Our target was the FMN-binding protein from Treponema pedis.

Target sequence: MKKLFFLFIAMFFVSCLGKNGEASVSGIFEGIGKGLLGDIRVRVEIENNKIKTIDVVEYSDTPGYSDTVFDYLPDKIIDAGSVDVDIISGATVTSRAFLEAVKDALKKAGLP

Starting antibody Fv, numbered sequentially along its heavy (H:) and light (L:) chains: VH: EVQLQQSGAELVKPGASVKLSCKASGYTFTKASIHWVKQRPGRGLEWIGRIDLEDGITKYNEKFKSKATLTVDKPSSTAYMQLSSLTSEDSAVYYCARRDFEYDYSMAYWGQGTTLTVSS VL: QAVVTQESALTTSPGETVTLTCRSSTGAVTPVHGPNWVQEKPDHLFTGLIGGTTIRIPGVPARFSGSLIGNKAALTITGAQTEDEAIYFCALRYNGQRVFGGGTKLTVL

In silico complex, binder last:
């Protein structure tokens, strides 16, 4: 535990030159958002501080709206490089729960 | 009522490019995406990609990423697919399909198809 | 690469209930896959039937329903009619992309 943690910090520190020169974050991070009927769980792949993929791995929210959110919001977020994107009209609750899940994953990665 | 009119049949030579069109009418053009699908005889359907009509954001099947380019012209309510470096493997019927954003209807409304023949 | 598998052919009779299935090579089909069912009739006439697993597209007859059964997506025709003779495709979502099954030819005798 201590040696793995030290190695992680040492590798990260050697690659970093401060916040503006800090080494890129890469990895797979999970996030959870709360929907009306249940949770949305996502898996976000990050490569060099960029979102590469967003996969929904678990879903128990409102039927009839989620498919549109899952088809389009991932690509809008990836294209924008940000979770600050417009929600899907007619799917507000699912859109916000999905965005919350992605934000949660980014927070776990130490990204905004 | 959504109607999708596709361009007419194309006969082209190997190595050329072709641009297929899909004109939408009878509905608000920008609150949807257009999907493109390839059908070869006896080989079922292959999803090529989609384009969001509001902002032009695309998603491609990795198999088609270097083959197909999707664009949209909002003033004419027309989506386009350009196929490049054509080979006999590109001979097929190509469909556009409309997916509205409002409900989970997916590929609900389909065009009539465009037959592409690549022949030397 | 994900493979989507459907029955190649099924035969039914008018008035019977028939169920078509759609299996994923990656495991159980869930709502995350967003099952979509499409009908092909002669002369390349394609019509969407079901999206989002269960959502009937407007204008589709009520005898068509979508569900999840035994880890597969399913299209059920309750009280099949002769005009339901067609090829039926399912499509599943993987990483924002769609994969079609091979299609099921339904014969109504």
């Amino acid at each position: 535990m201590k040696k793995l943690f030290f190695l992680f910090i040492a590798m990260f520190f050697v690659s970093c030159l401060g916040k503006n020169g800090e080494a890129s974050v890469s990895g797979i991070f999970e996030g959870i958002g709360k929907g009306l009927l249940g949770d949305i769980r996502v898996r976000v792949e990050i490569e060099n501080n960029k979102i590469k993929t967003i996969d929904v791995v678990e879903y128990s929210d409102t039927p009839g709206y989620s498919d549109t959110v899952f088809d389009y919001l991932p690509d809008k977020i990836i294209d924008a490089g940000s979770v600050d994107v417009d929600i899907i009209s007619g799917a507000t609750v699912t859109s916000r729960a999905f965005l919350e899940a992605v934000k949660d994953a980014l927070k776990k990665a130490g990204l905004p | 009522e959504v109607q999708l009119q596709q361009s007419g049949a194309e006969l082209v030579k190997p190595g050329a490019s072709v641009k297929l069109s899909c004109k939408a009418s009878g509905y608000t053009f920008t609150k949807a995406s257009i999907h493109w699908v390839k059908q070869r005889p006896g080989r079922g359907l292959e999803w090529i990609g989609r384009i969001d009509l509001e902002d032009g954001i695309t998603k491609y099947n990795e198999k088609f990423k270097s083959k197909a380019t999707l664009t949209v012209d909002k003033p004419s309510s027309t989506a386009y697919m350009q196929l490049s470096s054509l080979t006999s493997e590109d001979s097929a019927v190509y469909y556009c399909a409309r997916r509205d954003f409002e409900y989970d209807y997916s590929m609900a409304y389909w065009g009539q198809g465009t037959t592409l023949t690549v022949s030397s | 690469q994900a493979v989507v598998t459907q029955e190649s052919a099924l035969t039914t009779s008018p008035g019977e209930t028939v169920t078509l299935t759609c299996r994923s090579s990656t495991g159980a089909v869930t709502p995350v896959h967003g099952p979509n069912w499409v009908q092909e009739k002669p002369d390349h006439l394609f019509t969407g039937l079901i999206g989002g697993t269960t959502i009937r597209i407007p204008g589709v007859p009520a005898r068509f329903s979508g569900s999840l059964i035994g880890n597969k997506a399913a299209l059920t025709i309750t009280g099949a009619q002769t005009e339901d003779e067609a090829i039926y495709f399912c499509a599943l979502r993987y990483n924002g992309q769609r994969v079609f099954g091979g299609g099921t030819k339904l014969t109504v005798l």

All structures and binding effects here were computed, not measured.

## Design 1

For L:G34->D + L:R93->A, the model expected binding to fall sharply. L:R93, in CDR-L3, had formed salt bridges with the target's D67 and D71, while L:G34, in CDR-L1, only grazed D67. With no reliable pose emerging, we had no new contacts to inspect. Removing a positive charge and adding a negative one beside these aspartates was plausibly unfavorable. The starting antibody remained the working design.

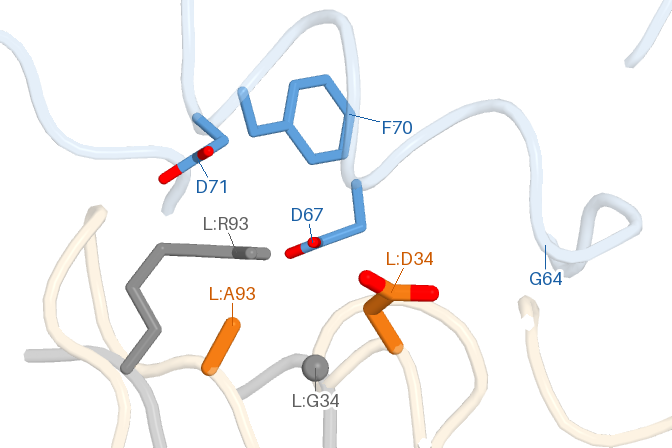
L:G34->D + L:R93->A near the target's D67, F70 and D71, with old side chains gray, new ones orange and target residues blue. Throughout, dashed lines are the polar contacts of just the one model drawn; the text counts only contacts that most of the models share.

## Design 2

Adding H:R99->H + H:F101->L made predicted binding tighter. In CDR-H3, histidine gave up the arginine's salt bridges to target D67 and D71, but packed on D67 and Y72 and hydrogen-bonded to T68 and Y72. Leucine preserved the phenylalanine's packing on T68 and Y72 and its backbone hydrogen bond to T68. Nearby, H:S106 gained a hydrogen bond to D67.

Smaller side chains may have fitted this helix more comfortably, though we could not credit either one separately. This became the working design.

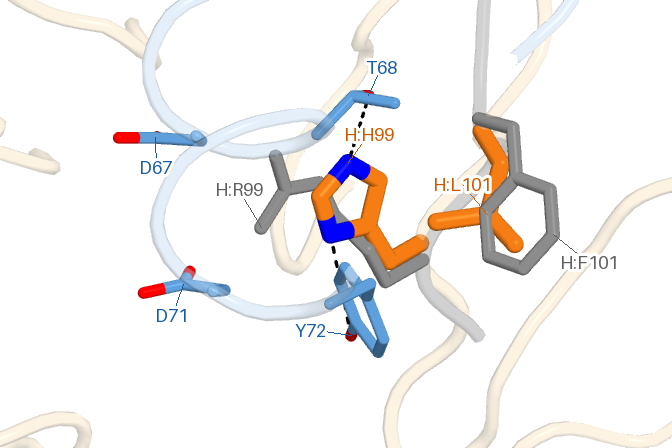
H:R99->H + H:F101->L with target D67, T68, D71 and Y72.

## Design 3

With H:S33->L introduced, the computed verdict was improvement. This CDR-H1 serine had hydrogen-bonded to target Y72 and rested against it, whereas leucine packed on D71. H:H35 and H:H99 also lost their hydrogen bonds to Y72, but H:R50 gained a salt bridge to D71, and the H:Y103 backbone bonded to T68.

The larger, nonpolar side chain apparently favored a different seating on the helix, one worth the loss of those Y72 bonds. We carried it forward.

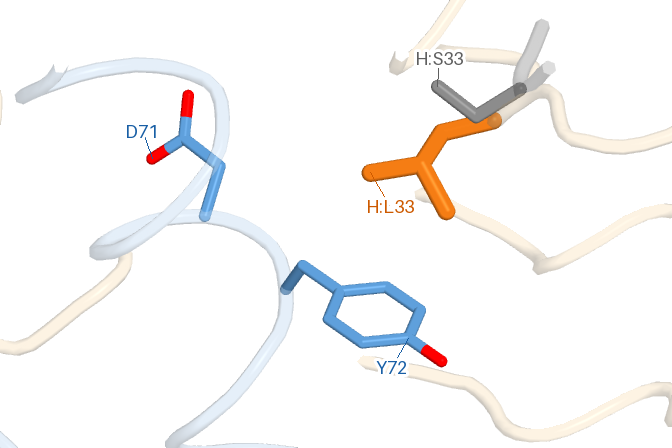
H:S33->L beside target D71 and Y72.

## Design 4

Predicted binding, given L:I55->N + L:Q97->V, stayed about level. The CDR-L2 isoleucine had packed on target G64, which asparagine merely brushed. Position L:97, in CDR-L3, made no lasting target contact with either side chain. The hydrophobic contact at G64 therefore seemed dispensable, and the working design stood.

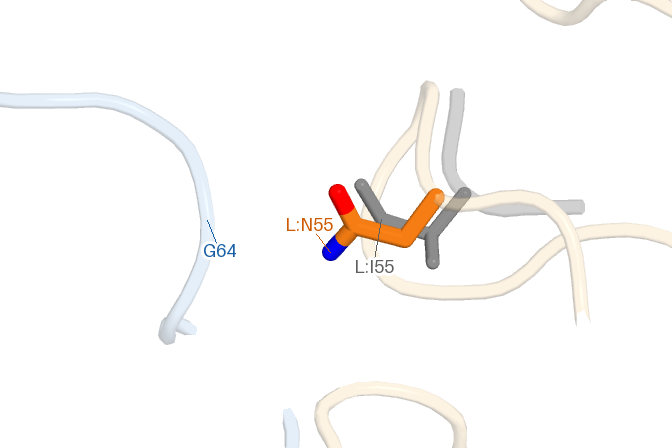
L:I55->N near target G64.

## Design 5

For H:Y103->K + H:S106->A, the model expected binding to hold roughly steady. Both sat in CDR-H3. The tyrosine's backbone had hydrogen-bonded to target T68, while lysine only skimmed Y65. Alanine exchanged the serine's hydrogen bonds to D67 and D71 for packing on D67. Those polar contacts appeared replaceable, but we kept neither replacement.

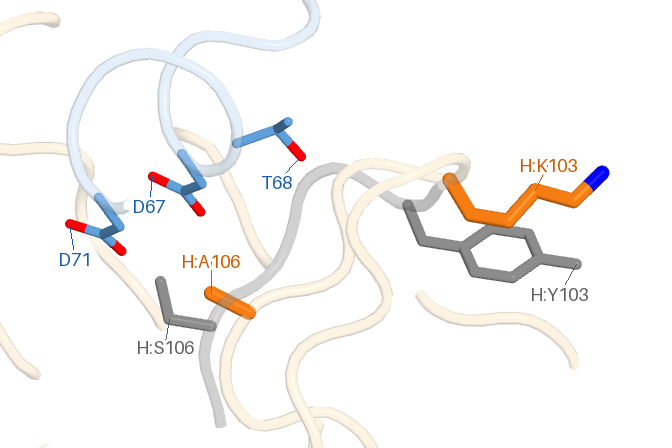
H:Y103->K + H:S106->A with target D67, T68 and D71.

## Design 6

Adding H:Y105->G + L:R93->A made modelled binding much weaker. The CDR-H3 tyrosine had scarcely reached target D67, and glycine made no persistent contact. L:R93 had done far more, forming salt bridges with D67 and D71, hydrogen-bonding to the S66 backbone and packing on F70. Alanine did none of this.

Both designs lacking this arginine had now fared very poorly. That suggested it anchored the acidic patch, although it was never replaced alone and glycine might also have loosened CDR-H3. We dropped the pair.

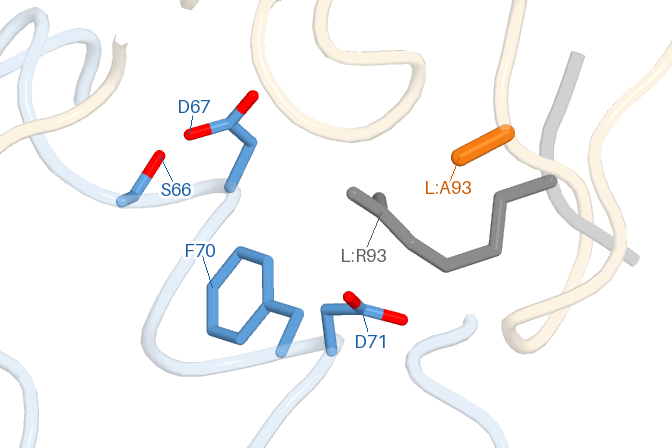
L:R93->A facing target S66, D67, F70 and D71.

## Design 7

When H:L53->P + H:S106->A was introduced, the predicted verdict was impairment. Position H:53, in CDR-H2, had no regular target contact as leucine or proline. Alanine at H:106 kept the backbone hydrogen bond to target D67 but lacked the hydroxyl's bonds to D67 and D71. Elsewhere, H:H99 took up packing on D71 as H:L33 lost it. This pair alone could not tell us which replacement was responsible, and neither was kept.

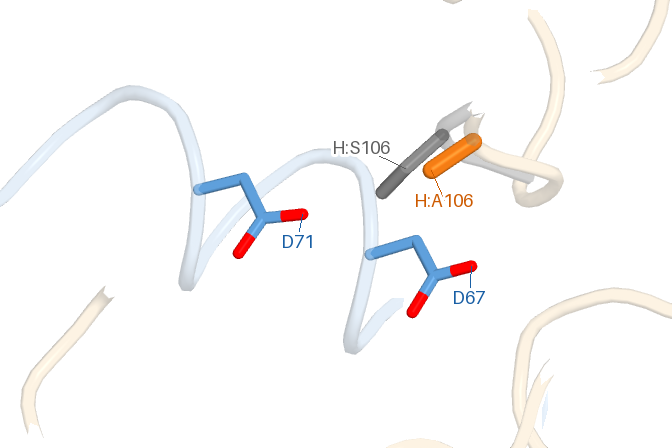
H:S106->A beside target D67 and D71.

## Design 8

Computed binding, given H:L53->P alone, dropped. Again neither side chain engaged the target, yet H:L33 left target D71, and H:L101 lost its backbone bond to T68 and its packing on I88. Proline restricts the backbone, so it may have reshaped CDR-H2 and disturbed neighboring loops. It was probably the liability in the previous design too. We retained the leucine.

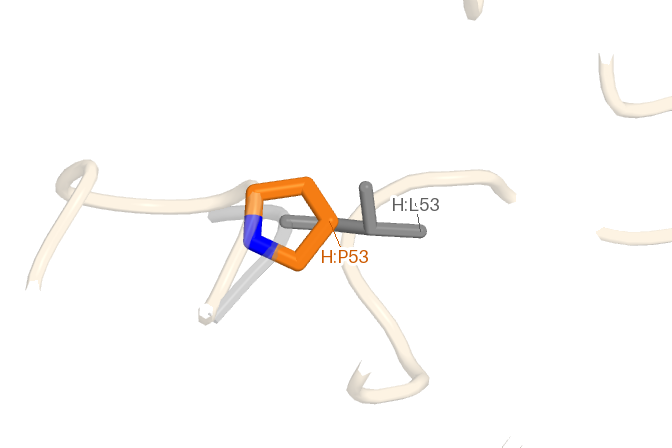
H:L53->P, with no target residue close enough to draw.

## Design 9

For H:Y105->T, the model expected essentially unchanged binding. Threonine, like tyrosine, made only glancing contact with target D67, while L:N95 picked up packing on the target's D55. The aromatic ring thus seemed unnecessary at this CDR-H3 position, but without a gain the working design stayed as it was.

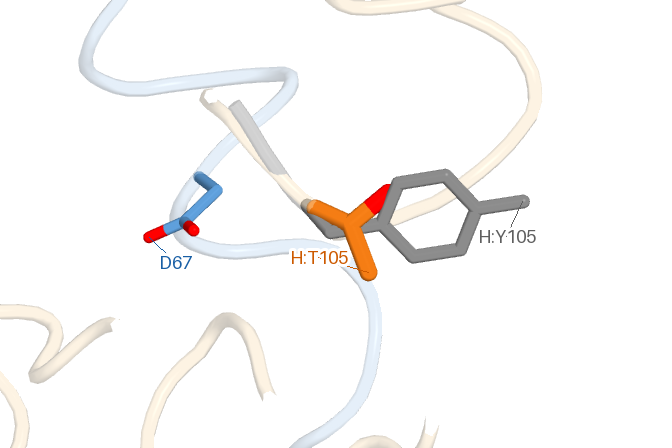
H:Y105->T near target D67.

## Design 10

Adding H:I57->D + H:Y105->K weakened predicted binding greatly. The CDR-H2 isoleucine had lain against target D75, K76 and D79. Aspartate formed a salt bridge with K76, but brought its negative charge close to D75 and D79. Lysine at H:105 lost the tyrosine's faint touch on D67, and H:R50 lost its salt bridge to D71.

Repulsion and lost packing likely outweighed the attraction to K76, though the lysine may have contributed. We set both aside.

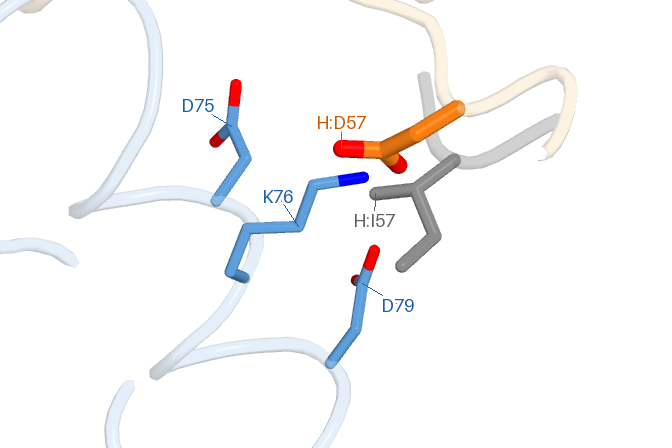
H:I57->D against target D75, K76 and D79.

## Design 11

With H:S106->A introduced by itself, the modelled verdict was no real change. Alanine kept the backbone hydrogen bond to target D67 and packed against that residue, while the serine hydroxyl's bonds to D67 and D71 disappeared. A hydroxyl must shed water to make such bonds, which may explain why a methyl group served about equally well. The working design kept its serine.

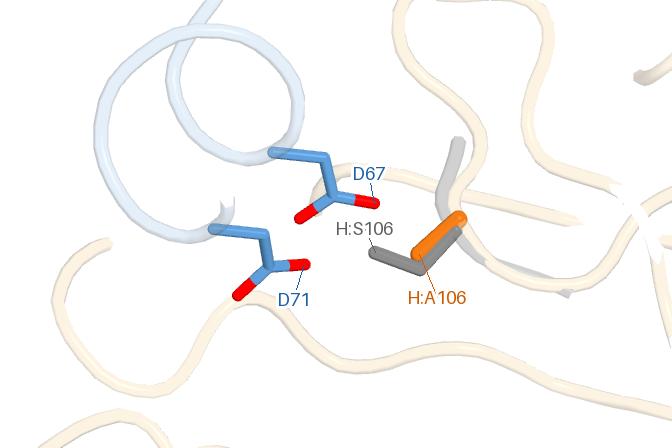
H:S106->A with target D67 and D71.

## Design 12

Predicted binding, given H:S106->A + L:I55->N, rose. Alanine again traded the hydroxyl's bonds for packing on target D67, retaining the backbone bond. Asparagine gave up the isoleucine's packing on G64 and just brushed P63 and G64. Around them, H:D104 released G64 and its bond to the Y65 backbone, while L:P31 gained packing on S60 and T62, and L:T53 on T62.

The alanine had been neutral alone, as had the asparagine alongside L:Q97->V. Together they perhaps let the light chain settle against this target loop. The pair entered the working design.

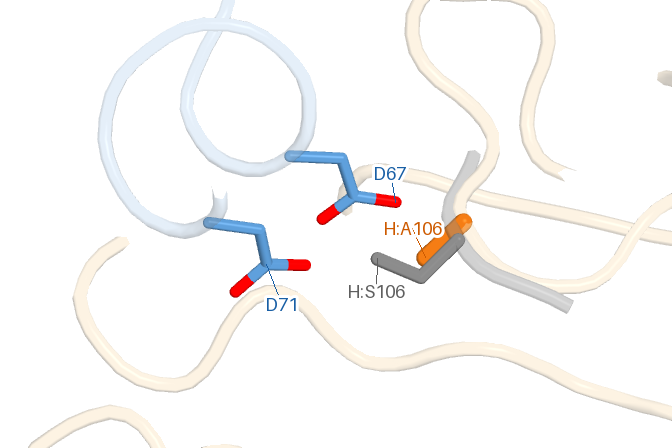
H:S106->A next to target D67 and D71.

## Design 13

For H:H99->D + L:R98->K, the model expected binding to decline. Histidine had packed on target D67, whereas aspartate placed a like charge near D71. In CDR-L3, arginine had formed salt bridges with both D67 and D71, but lysine reached only D71. The backbone bonds from H:L101 and H:Y103 to T68 also vanished.

Added repulsion and the loss of arginine's broad, forked head were both plausible causes. We kept neither replacement.

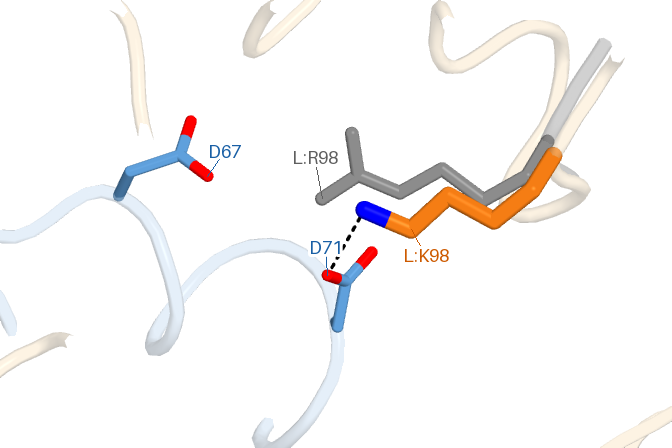
L:R98->K facing target D67 and D71.

## Design 14

Adding H:Y105->N + L:G52->T made computed binding far weaker. Asparagine lost the tyrosine's marginal contact with target D67. In CDR-L2, glycine had bonded to D67 through its backbone; threonine hydrogen-bonded to it and packed on it instead. Meanwhile, L:P31 withdrew from S60 and T62, and L:T53 from T62.

The added bulk may have pushed the light chain off that loop, although the asparagine's share was unknown. The working design was unchanged.

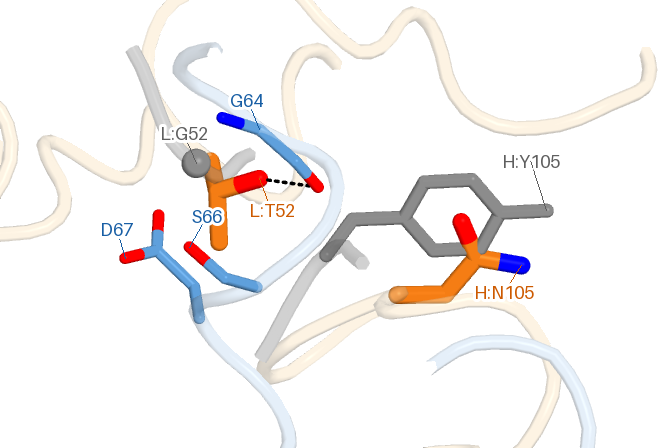
H:Y105->N + L:G52->T near target G64, S66 and D67.

## Design 15

When H:L33->M + L:P31->L was introduced, the predicted verdict was a loss of affinity. Methionine packed on target D71 much as leucine had. The CDR-L1 proline had rested on Y59, S60 and T62, while leucine touched Y59 and P63, and L:T53 also lost T62. Proline's compact ring may have suited this loop better, but we could not separate the replacements, and neither was retained.

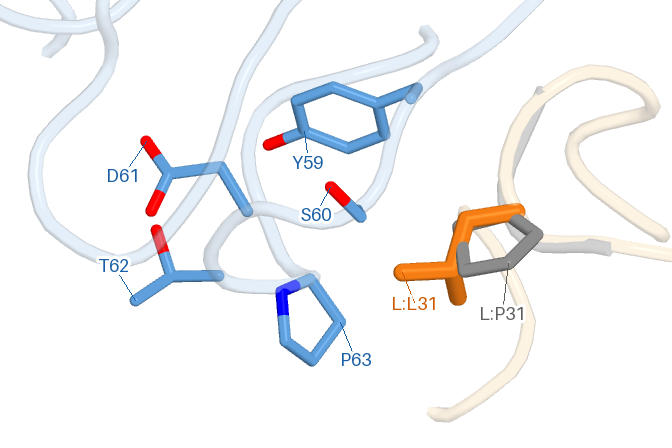
L:P31->L beside the target loop from Y59 to P63.

## The final design

The best overall was design 12, carrying H:S33->L + H:R99->H + H:F101->L + H:S106->A + L:I55->N. It had a confidently modelled interface and was predicted to bind far better than the starting antibody.

Final sequence: VH: EVQLQQSGAELVKPGASVKLSCKASGYTFTKALIHWVKQRPGRGLEWIGRIDLEDGITKYNEKFKSKATLTVDKPSSTAYMQLSSLTSEDSAVYYCARHDLEYDYAMAYWGQGTTLTVSS VL: QAVVTQESALTTSPGETVTLTCRSSTGAVTPVHGPNWVQEKPDHLFTGLIGGTTNRIPGVPARFSGSLIGNKAALTITGAQTEDEAIYFCALRYNGQRVFGGGTKLTVL

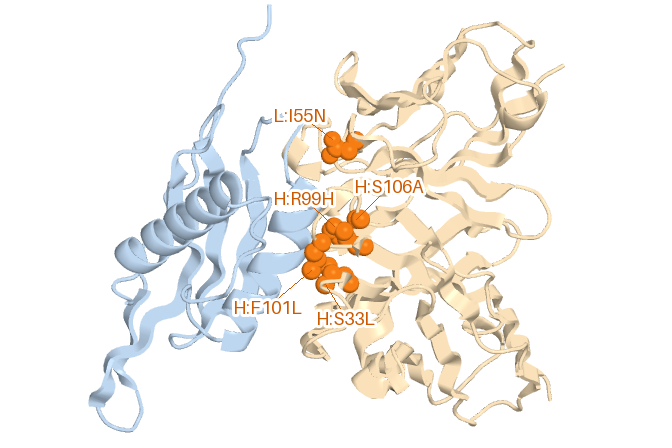
The final complex, with the target pale blue, the binder pale orange and side chains differing from the start as orange spheres.

So what did this target want? The predictions favored arginines at L:93 and L:98, and H:R50 alongside them, around the target's acidic D67 and D71. Not every position needed a charge: the preferred CDR-H3 had histidine at H:99, leucine at H:101 against Y72 and I88, and backbone hydrogen bonds to D67 and T68. Leucine at H:33 had the clearest individual support.

Farther along the helix, the favored arrangement put nonpolar H:I57 across target D75, K76 and D79, with H:D52 and H:D55 pairing with K76. On the other side, it kept L:P31 and L:T53 against the loop around T62, with glycine at L:52. Alanine at H:106 and asparagine at L:55 helped as a pair.

The predictions argued against proline at H:53 and, on evidence from paired replacements, against removing L:R93, enlarging L:G52 or placing new acidic side chains beside the target's aspartates.